Researcher: The target is a SAM domain-containing protein from Desmophyllum pertusum: MEGSSRQITEWTVDDVSKIIREQYNDEVATKFEEQRIDGKALKHLAKDGNETQFASCGLTTVGDQMRLKEIASEIPLVIGRHRKKPTKAEIKSLTDLNQRIYKAKRKAVTNAALEQWPGNDLPVFKNDKAATEELETLVSTLEETCSFEPAGFNKEGIKQHVLDVLNERRRRIRKGHDYTQVSSFIFTNSVIKTHTQGIYIKY

The starting binder is this nanobody: QVQLVESGGGLVQAEGSLRLSCLVSGDTSRILNMGWYRQAPGKQREFVARIHSSGRTEYADSVRGRFTISKDNSKKTLYLQMGSLQPEDTAVYYCRLFKFDIYWGQGTQVTVSS

Modeller: Every structure and binding effect here is a computed prediction, not an experimental measurement.

Researcher: With each chain numbered sequentially, the first round is Ser54Gln+Lys99Arg in the binder. Ser54 in CDR2 touches target Ala130 and hydrogen-bonds to Glu134, while Lys99 in CDR3 has no steady partner. Does affinity stay intact?

Modeller: No, predicted affinity drops sharply, and the starting design remains the parent. No reliable pose emerges. Glutamine may be too long for serine's spot, though neither change is isolated.

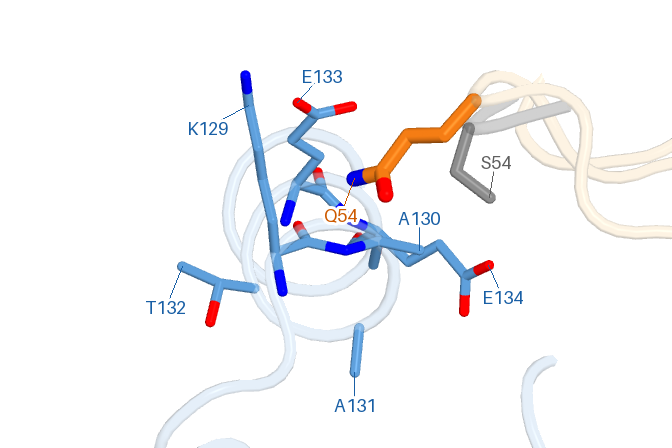
Ser54Gln overlaid on the parent's pose near target Ala130 and Glu134, with the old side chain gray, the new orange and target residues blue. In every panel, a dashed line is a polar contact in that particular model; some don't hold up in repeat predictions, and the text doesn't count them.

Researcher: Phe98 in CDR3 rests against target Ala112 and Glu115. Does Phe98Leu enhance binding?

Modeller: No, predicted binding is diminished. The pose shifts, and leucine keeps Glu115 but loses Ala112, a contact that may matter in this parent.

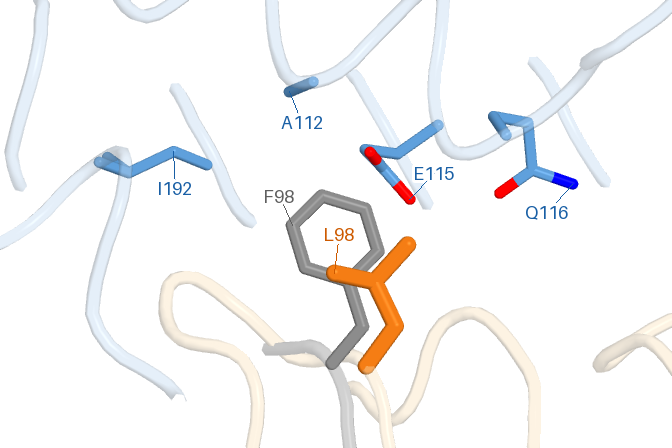
Phe98Leu beside target Ala112 and Glu115.

Researcher: Asn33 in CDR1 grazes target Glu115 and Gln116, and Ser54 bonds to target Glu134. Summarise the consequence of Asn33Ser+Ser54Phe.

Modeller: Greatly reduced binding is predicted, with no dependable pose. A ring at 54 cannot replace serine's hydrogen bond, but either change could be responsible.

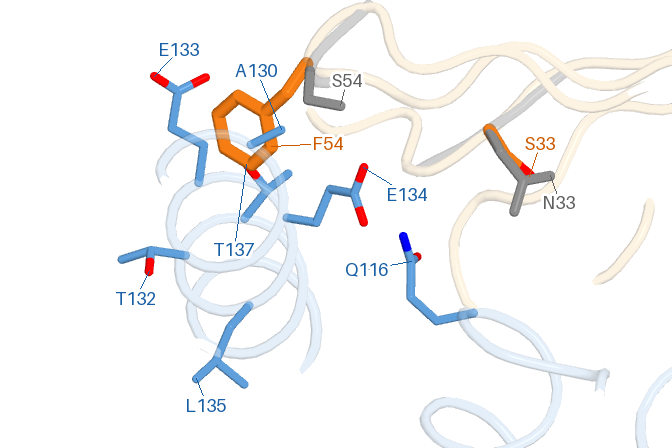
Asn33Ser+Ser54Phe overlaid on the parent's pose near target Gln116 and Glu134.

Researcher: Leu32 in CDR1 lies against target Thr137, Leu138 and Thr141, and Phe98 against target Ala112 and Glu115. Would Leu32Glu+Phe98Asp improve on the parent?

Modeller: No, it is a large predicted setback, without a convincing pose. One new carboxylate probably spoils helix packing, while the other may repel Glu115.

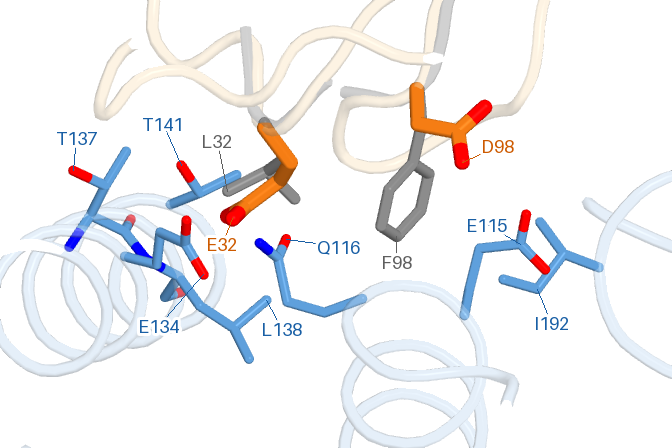
Leu32Glu+Phe98Asp overlaid on the parent's pose near target Glu115 and Leu138.

Researcher: Predict how Ser54Leu alone, at the contact with target Ala130 and Glu134, affects complex formation.

Modeller: It is predicted to be strongly disfavoured. The binder cannot be placed confidently, suggesting that this position needs serine's small size, its hydroxyl, or both.

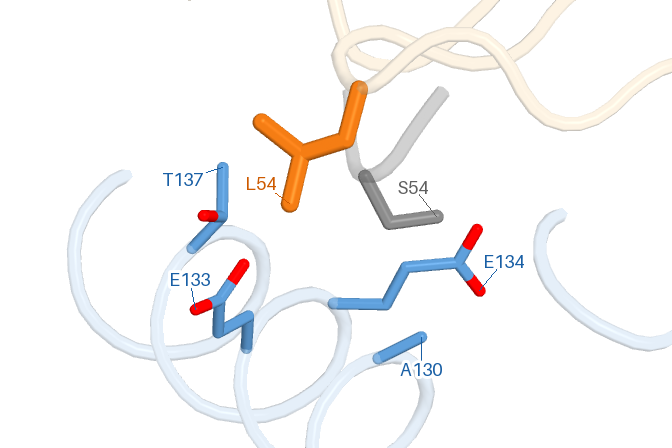
Ser54Leu beside target Ala130 and Glu134.

Researcher: Leu32 meets the target helix around Leu138, and Ser54 meets it at Glu134. How does Leu32Asp+Ser54His alter the interaction?

Modeller: The modelled interaction is greatly diminished, and the pose is uncertain. Charge at 32 and bulk at 54 could each contribute.

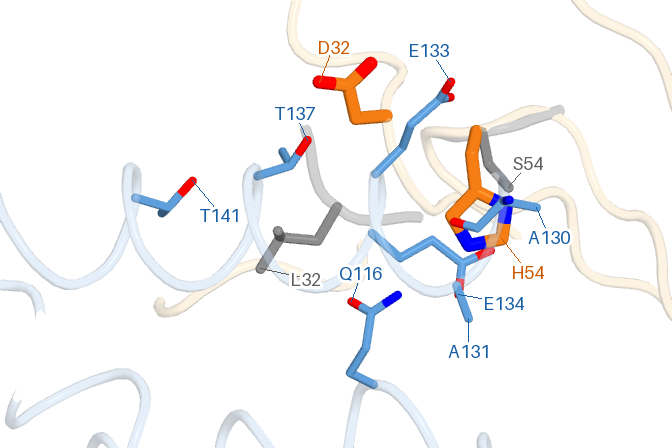
Leu32Asp+Ser54His overlaid on the parent's pose near target Glu134 and Thr137.

Researcher: His52 in CDR2 hydrogen-bonds to target Gln116 and touches Glu134, while Phe98 covers target Ala112 and Glu115. Does His52Leu+Phe98Asn leave affinity intact?

Modeller: Predicted affinity actually increases, making this the parent. Leu52 keeps the Glu134 contact, and Asn98 only brushes Glu115. In a shifted pose, binder Arg50 bonds to the backbone of target Glu115 and Gln116, and binder Ser53 reaches target Thr137. That repositioning may explain the gain, which belongs to the pair.

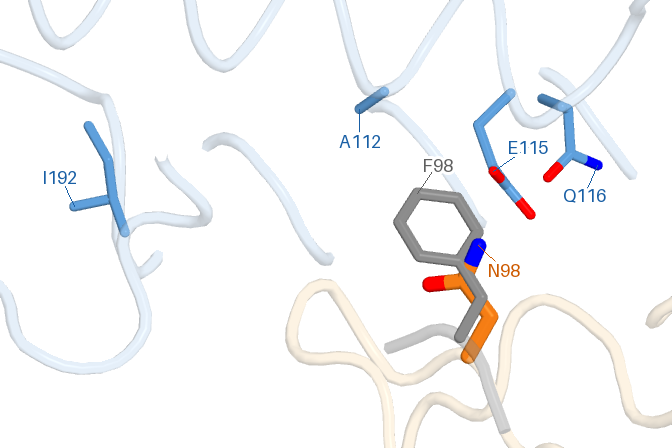
Phe98Asn beside target Ala112 and Glu115.

Researcher: In CDR2, Ser53 now touches target Thr137, and Arg56 forms a salt bridge with target Glu134. Does Ser53Asn+Arg56His enhance binding?

Modeller: No, predicted binding is severely diminished, with no trustworthy pose. Histidine is shorter and mostly neutral, so losing the salt bridge is a plausible cause, though asparagine may also crowd the helix.

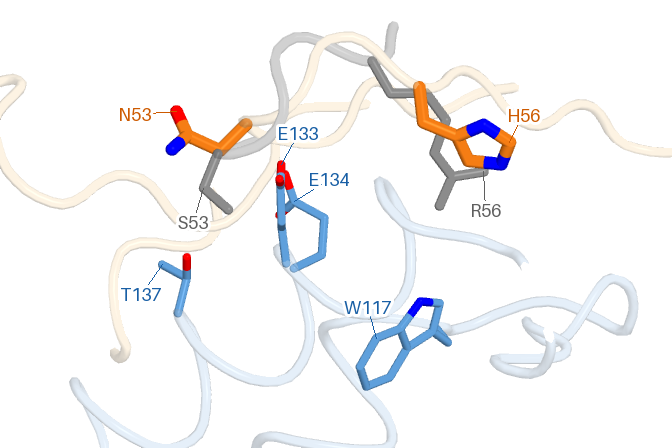
Ser53Asn+Arg56His beside target Glu134 and Thr137.

Researcher: Arg50 in CDR2 bonds to the target backbone at Glu115 and Gln116, and Arg96 in CDR3 salt-bridges target Glu115. Summarise the consequence of Arg50Asn+Arg96Ser.

Modeller: Enhanced binding is predicted, and both changes carry forward. Asn50 bonds to the target's Gln116 backbone and touches Pro118, while Ser96 has no steady contact. The pose moves again: binder Asn33 bonds to the Glu115 backbone and framework Phe47 settles on target Pro118 and Gly119, although Ser53 and Phe100 leave target Thr137 and Ala108. Shedding long side chains may let the binder sit better on the Pro118 loop.

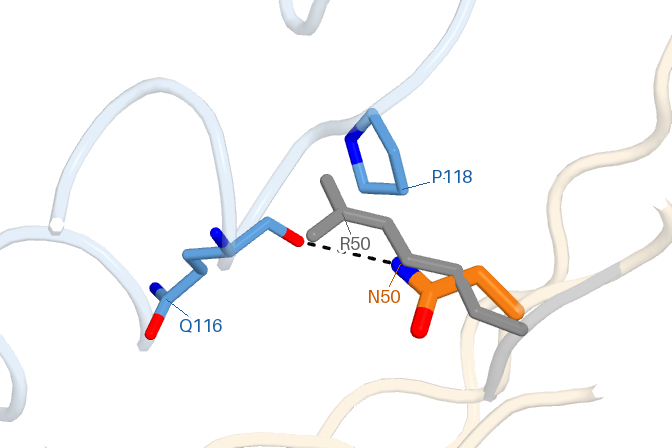
Arg50Asn near target Gln116 and Pro118, with the old binder overlaid on the new pose.

Researcher: Asn33 holds that backbone bond and touches target Gln116, while Glu58 in CDR2 skims the target's Pro118 loop. Would Asn33Ser+Glu58Asn improve on the parent?

Modeller: No, it is a major predicted setback. Ser33 loses the bond, Asn58 has no steady partner, and binder Phe47 and Leu52 lose some packing, despite gains elsewhere. Serine may be too short to reach the backbone, but its effect is not isolated.

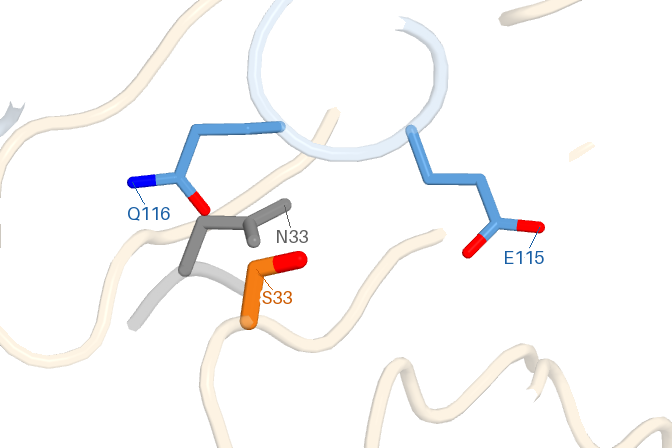
Asn33Ser beside target Glu115 and Gln116.

Researcher: In CDR1, Arg30 salt-bridges target Glu144, and Leu32 sits on target Thr137, Leu138 and Thr141. Predict the effect of Arg30Gln+Leu32Ala.

Modeller: Complex formation is predicted to be heavily disfavoured, and no clear pose appears. Removing both charge and hydrophobic bulk probably loosens the hold on this helix.

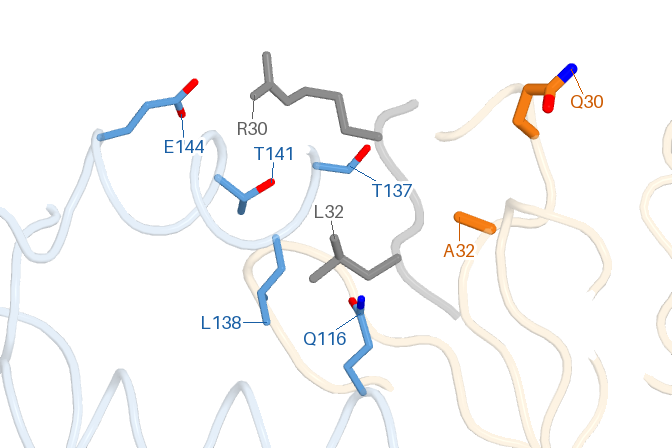
Arg30Gln+Leu32Ala overlaid on the parent's pose near target Leu138 and Glu144.

Researcher: Leu52 contacts target Gln116, Trp117 and Glu134, and Phe100 in CDR3 contacts target Leu142, Thr145 and Cys146. How does Leu52Ile+Phe100Tyr alter the interaction?

Modeller: The computed interaction is diminished. Tyr100 keeps those partners, but Ile52 retains only Glu134, and binder Ser54 leaves target Ala130. Isoleucine's earlier branching may fit less well, though tyrosine's hydroxyl could also cost something.

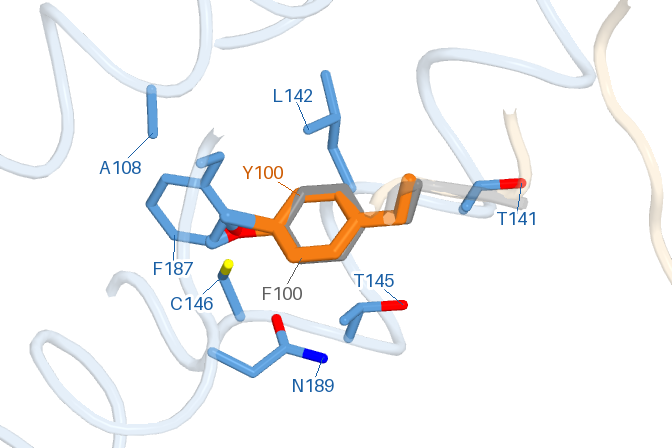
Phe100Tyr beside target Leu142, Thr145 and Cys146.

Researcher: Does Leu52Phe, at that same contact with target Gln116, Trp117 and Glu134, leave affinity intact?

Modeller: No, predicted affinity drops. The ring keeps those neighbours, but binder Asn33 trades its bond to the target's Glu115 backbone for one to Gln116, and Leu32 loses target Thr141. In this parent, extra bulk seems to disturb nearby contacts.

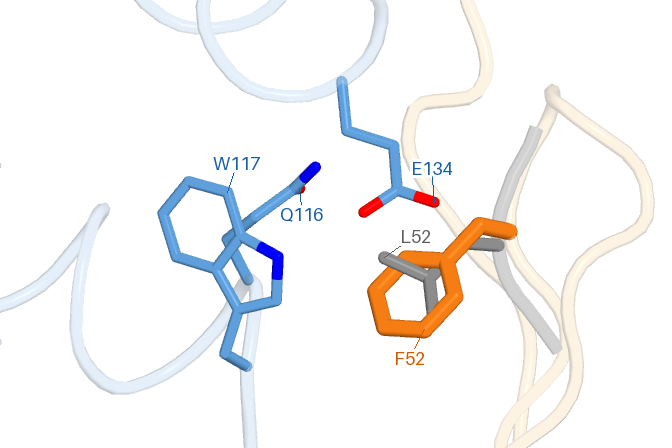
Leu52Phe beside target Gln116, Trp117 and Glu134.

Researcher: In CDR3, Asn98 lightly touches target Glu115 and Gln116, and Asp101 salt-bridges target Lys193. Does Asn98Ser+Asp101Tyr enhance binding?

Modeller: No, predicted binding is much diminished, leaving no reliable pose. Tyrosine cannot keep the salt bridge, a possible cause that cannot be separated from the change at 98.

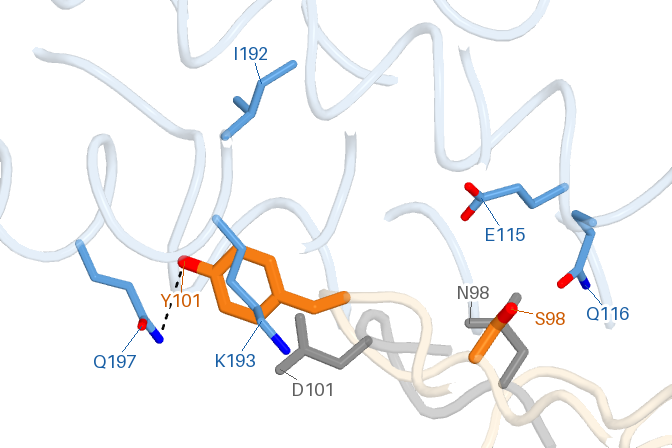
Asn98Ser+Asp101Tyr beside target Glu115 and Lys193.

Researcher: Asn50 bonds to the target's Gln116 backbone and leans on Pro118. Summarise the consequence of Asn50Val.

Modeller: Enhanced binding is predicted, so this becomes the parent. Valine keeps Pro118 and gives up the hydrogen bond, while binder Asn33 gains one to that same backbone. A compact nonpolar side chain probably suits the proline ring. The gain comes despite binder Glu58 nearing the like-charged target Asp121.

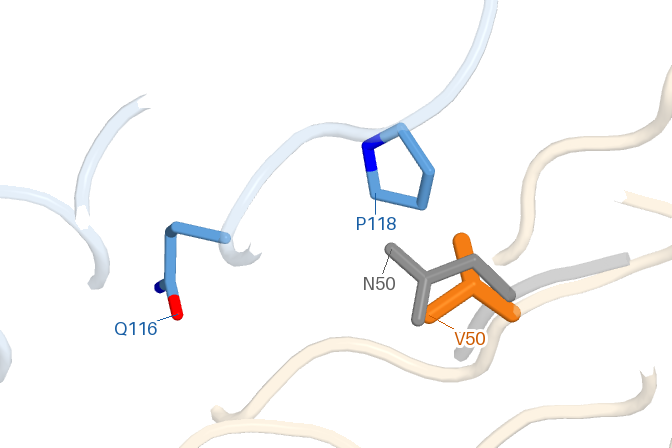
Asn50Val beside target Gln116 and Pro118.

Researcher: Leu52 now touches target Trp117 and Glu134, and Asn98 grazes target Glu115 and Gln116. Would Leu52Phe+Asn98Phe improve on the parent?

Modeller: No, it is predicted to be a lateral move, so the parent stays. Phe52 adds target Gln116, and Phe98 contacts target Ala112, Glu115, Gln116 and Leu138. Binder Phe100 loses target Cys146, which may offset the added packing.

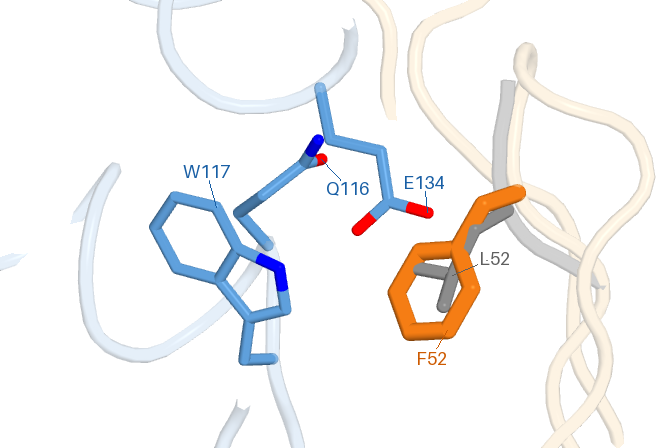
Leu52Phe beside target Gln116, Trp117 and Glu134.

Researcher: Predict the effect of Leu52Phe alone in this parent, where leucine meets target Trp117 and Glu134.

Modeller: Complex formation is predicted to be essentially unaffected, and leucine stays. Phenylalanine keeps both partners, and this time binder Asn33 retains its bond to the target's Glu115 backbone. That may be why the ring is tolerated alongside Val50. It also suggests that Phe98 added little in the previous round.

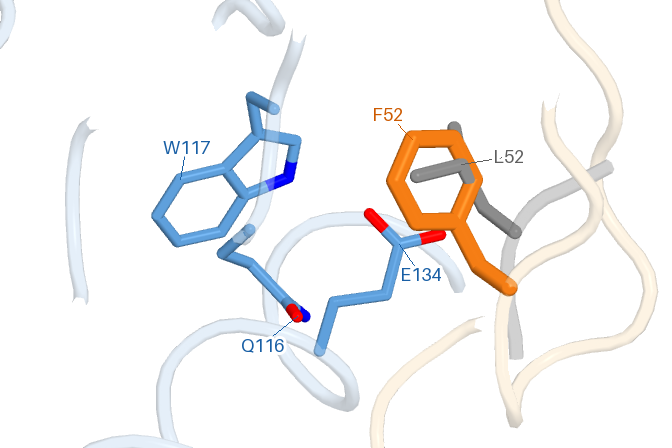
Leu52Phe with target Gln116, Trp117 and Glu134.

Researcher: Which design is best overall?

Modeller: The one carrying Arg50Val+His52Leu+Arg96Ser+Phe98Asn, predicted to bind far better than the start and with a confidently modelled interface: QVQLVESGGGLVQAEGSLRLSCLVSGDTSRILNMGWYRQAPGKQREFVAVILSSGRTEYADSVRGRFTISKDNSKKTLYLQMGSLQPEDTAVYYCSLNKFDIYWGQGTQVTVSS

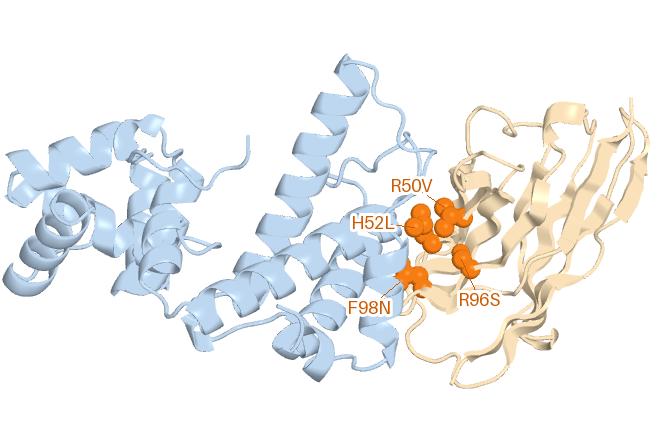
The final complex, with the target pale blue, the binder pale orange and side chains that differ from the start as orange spheres.

Researcher: What does this target want from a binder?

Modeller: Along the target's helical stretch from Ala130 to Cys146, the predictions favour hydrophobic packing from binder Leu32 and Phe100, with positive Arg30 and Arg56 facing target Glu144 and Glu134. Evidence for those residues comes from contacts and paired changes. A single change supports keeping small, hydrogen-bonding Ser54.

Around target Glu115 to Gly119, they favour binder Asn33 bonding to the backbone, compact nonpolar Val50 and aromatic Phe47 on target Pro118, and Leu52 against target Trp117. Framework Tyr37 and Arg45 add contacts at target Val182. In this arrangement, the binder needs neither arginine at 96 nor a ring at 98.

The predictions argue against bulk at binder position 54 and, less directly, against acidic or tiny residues at 32, shortening Asn33, or removing the charges at 30, 56 and 101. Larger rings at 52 and 98 bring no predicted gain, even when they touch more of the target.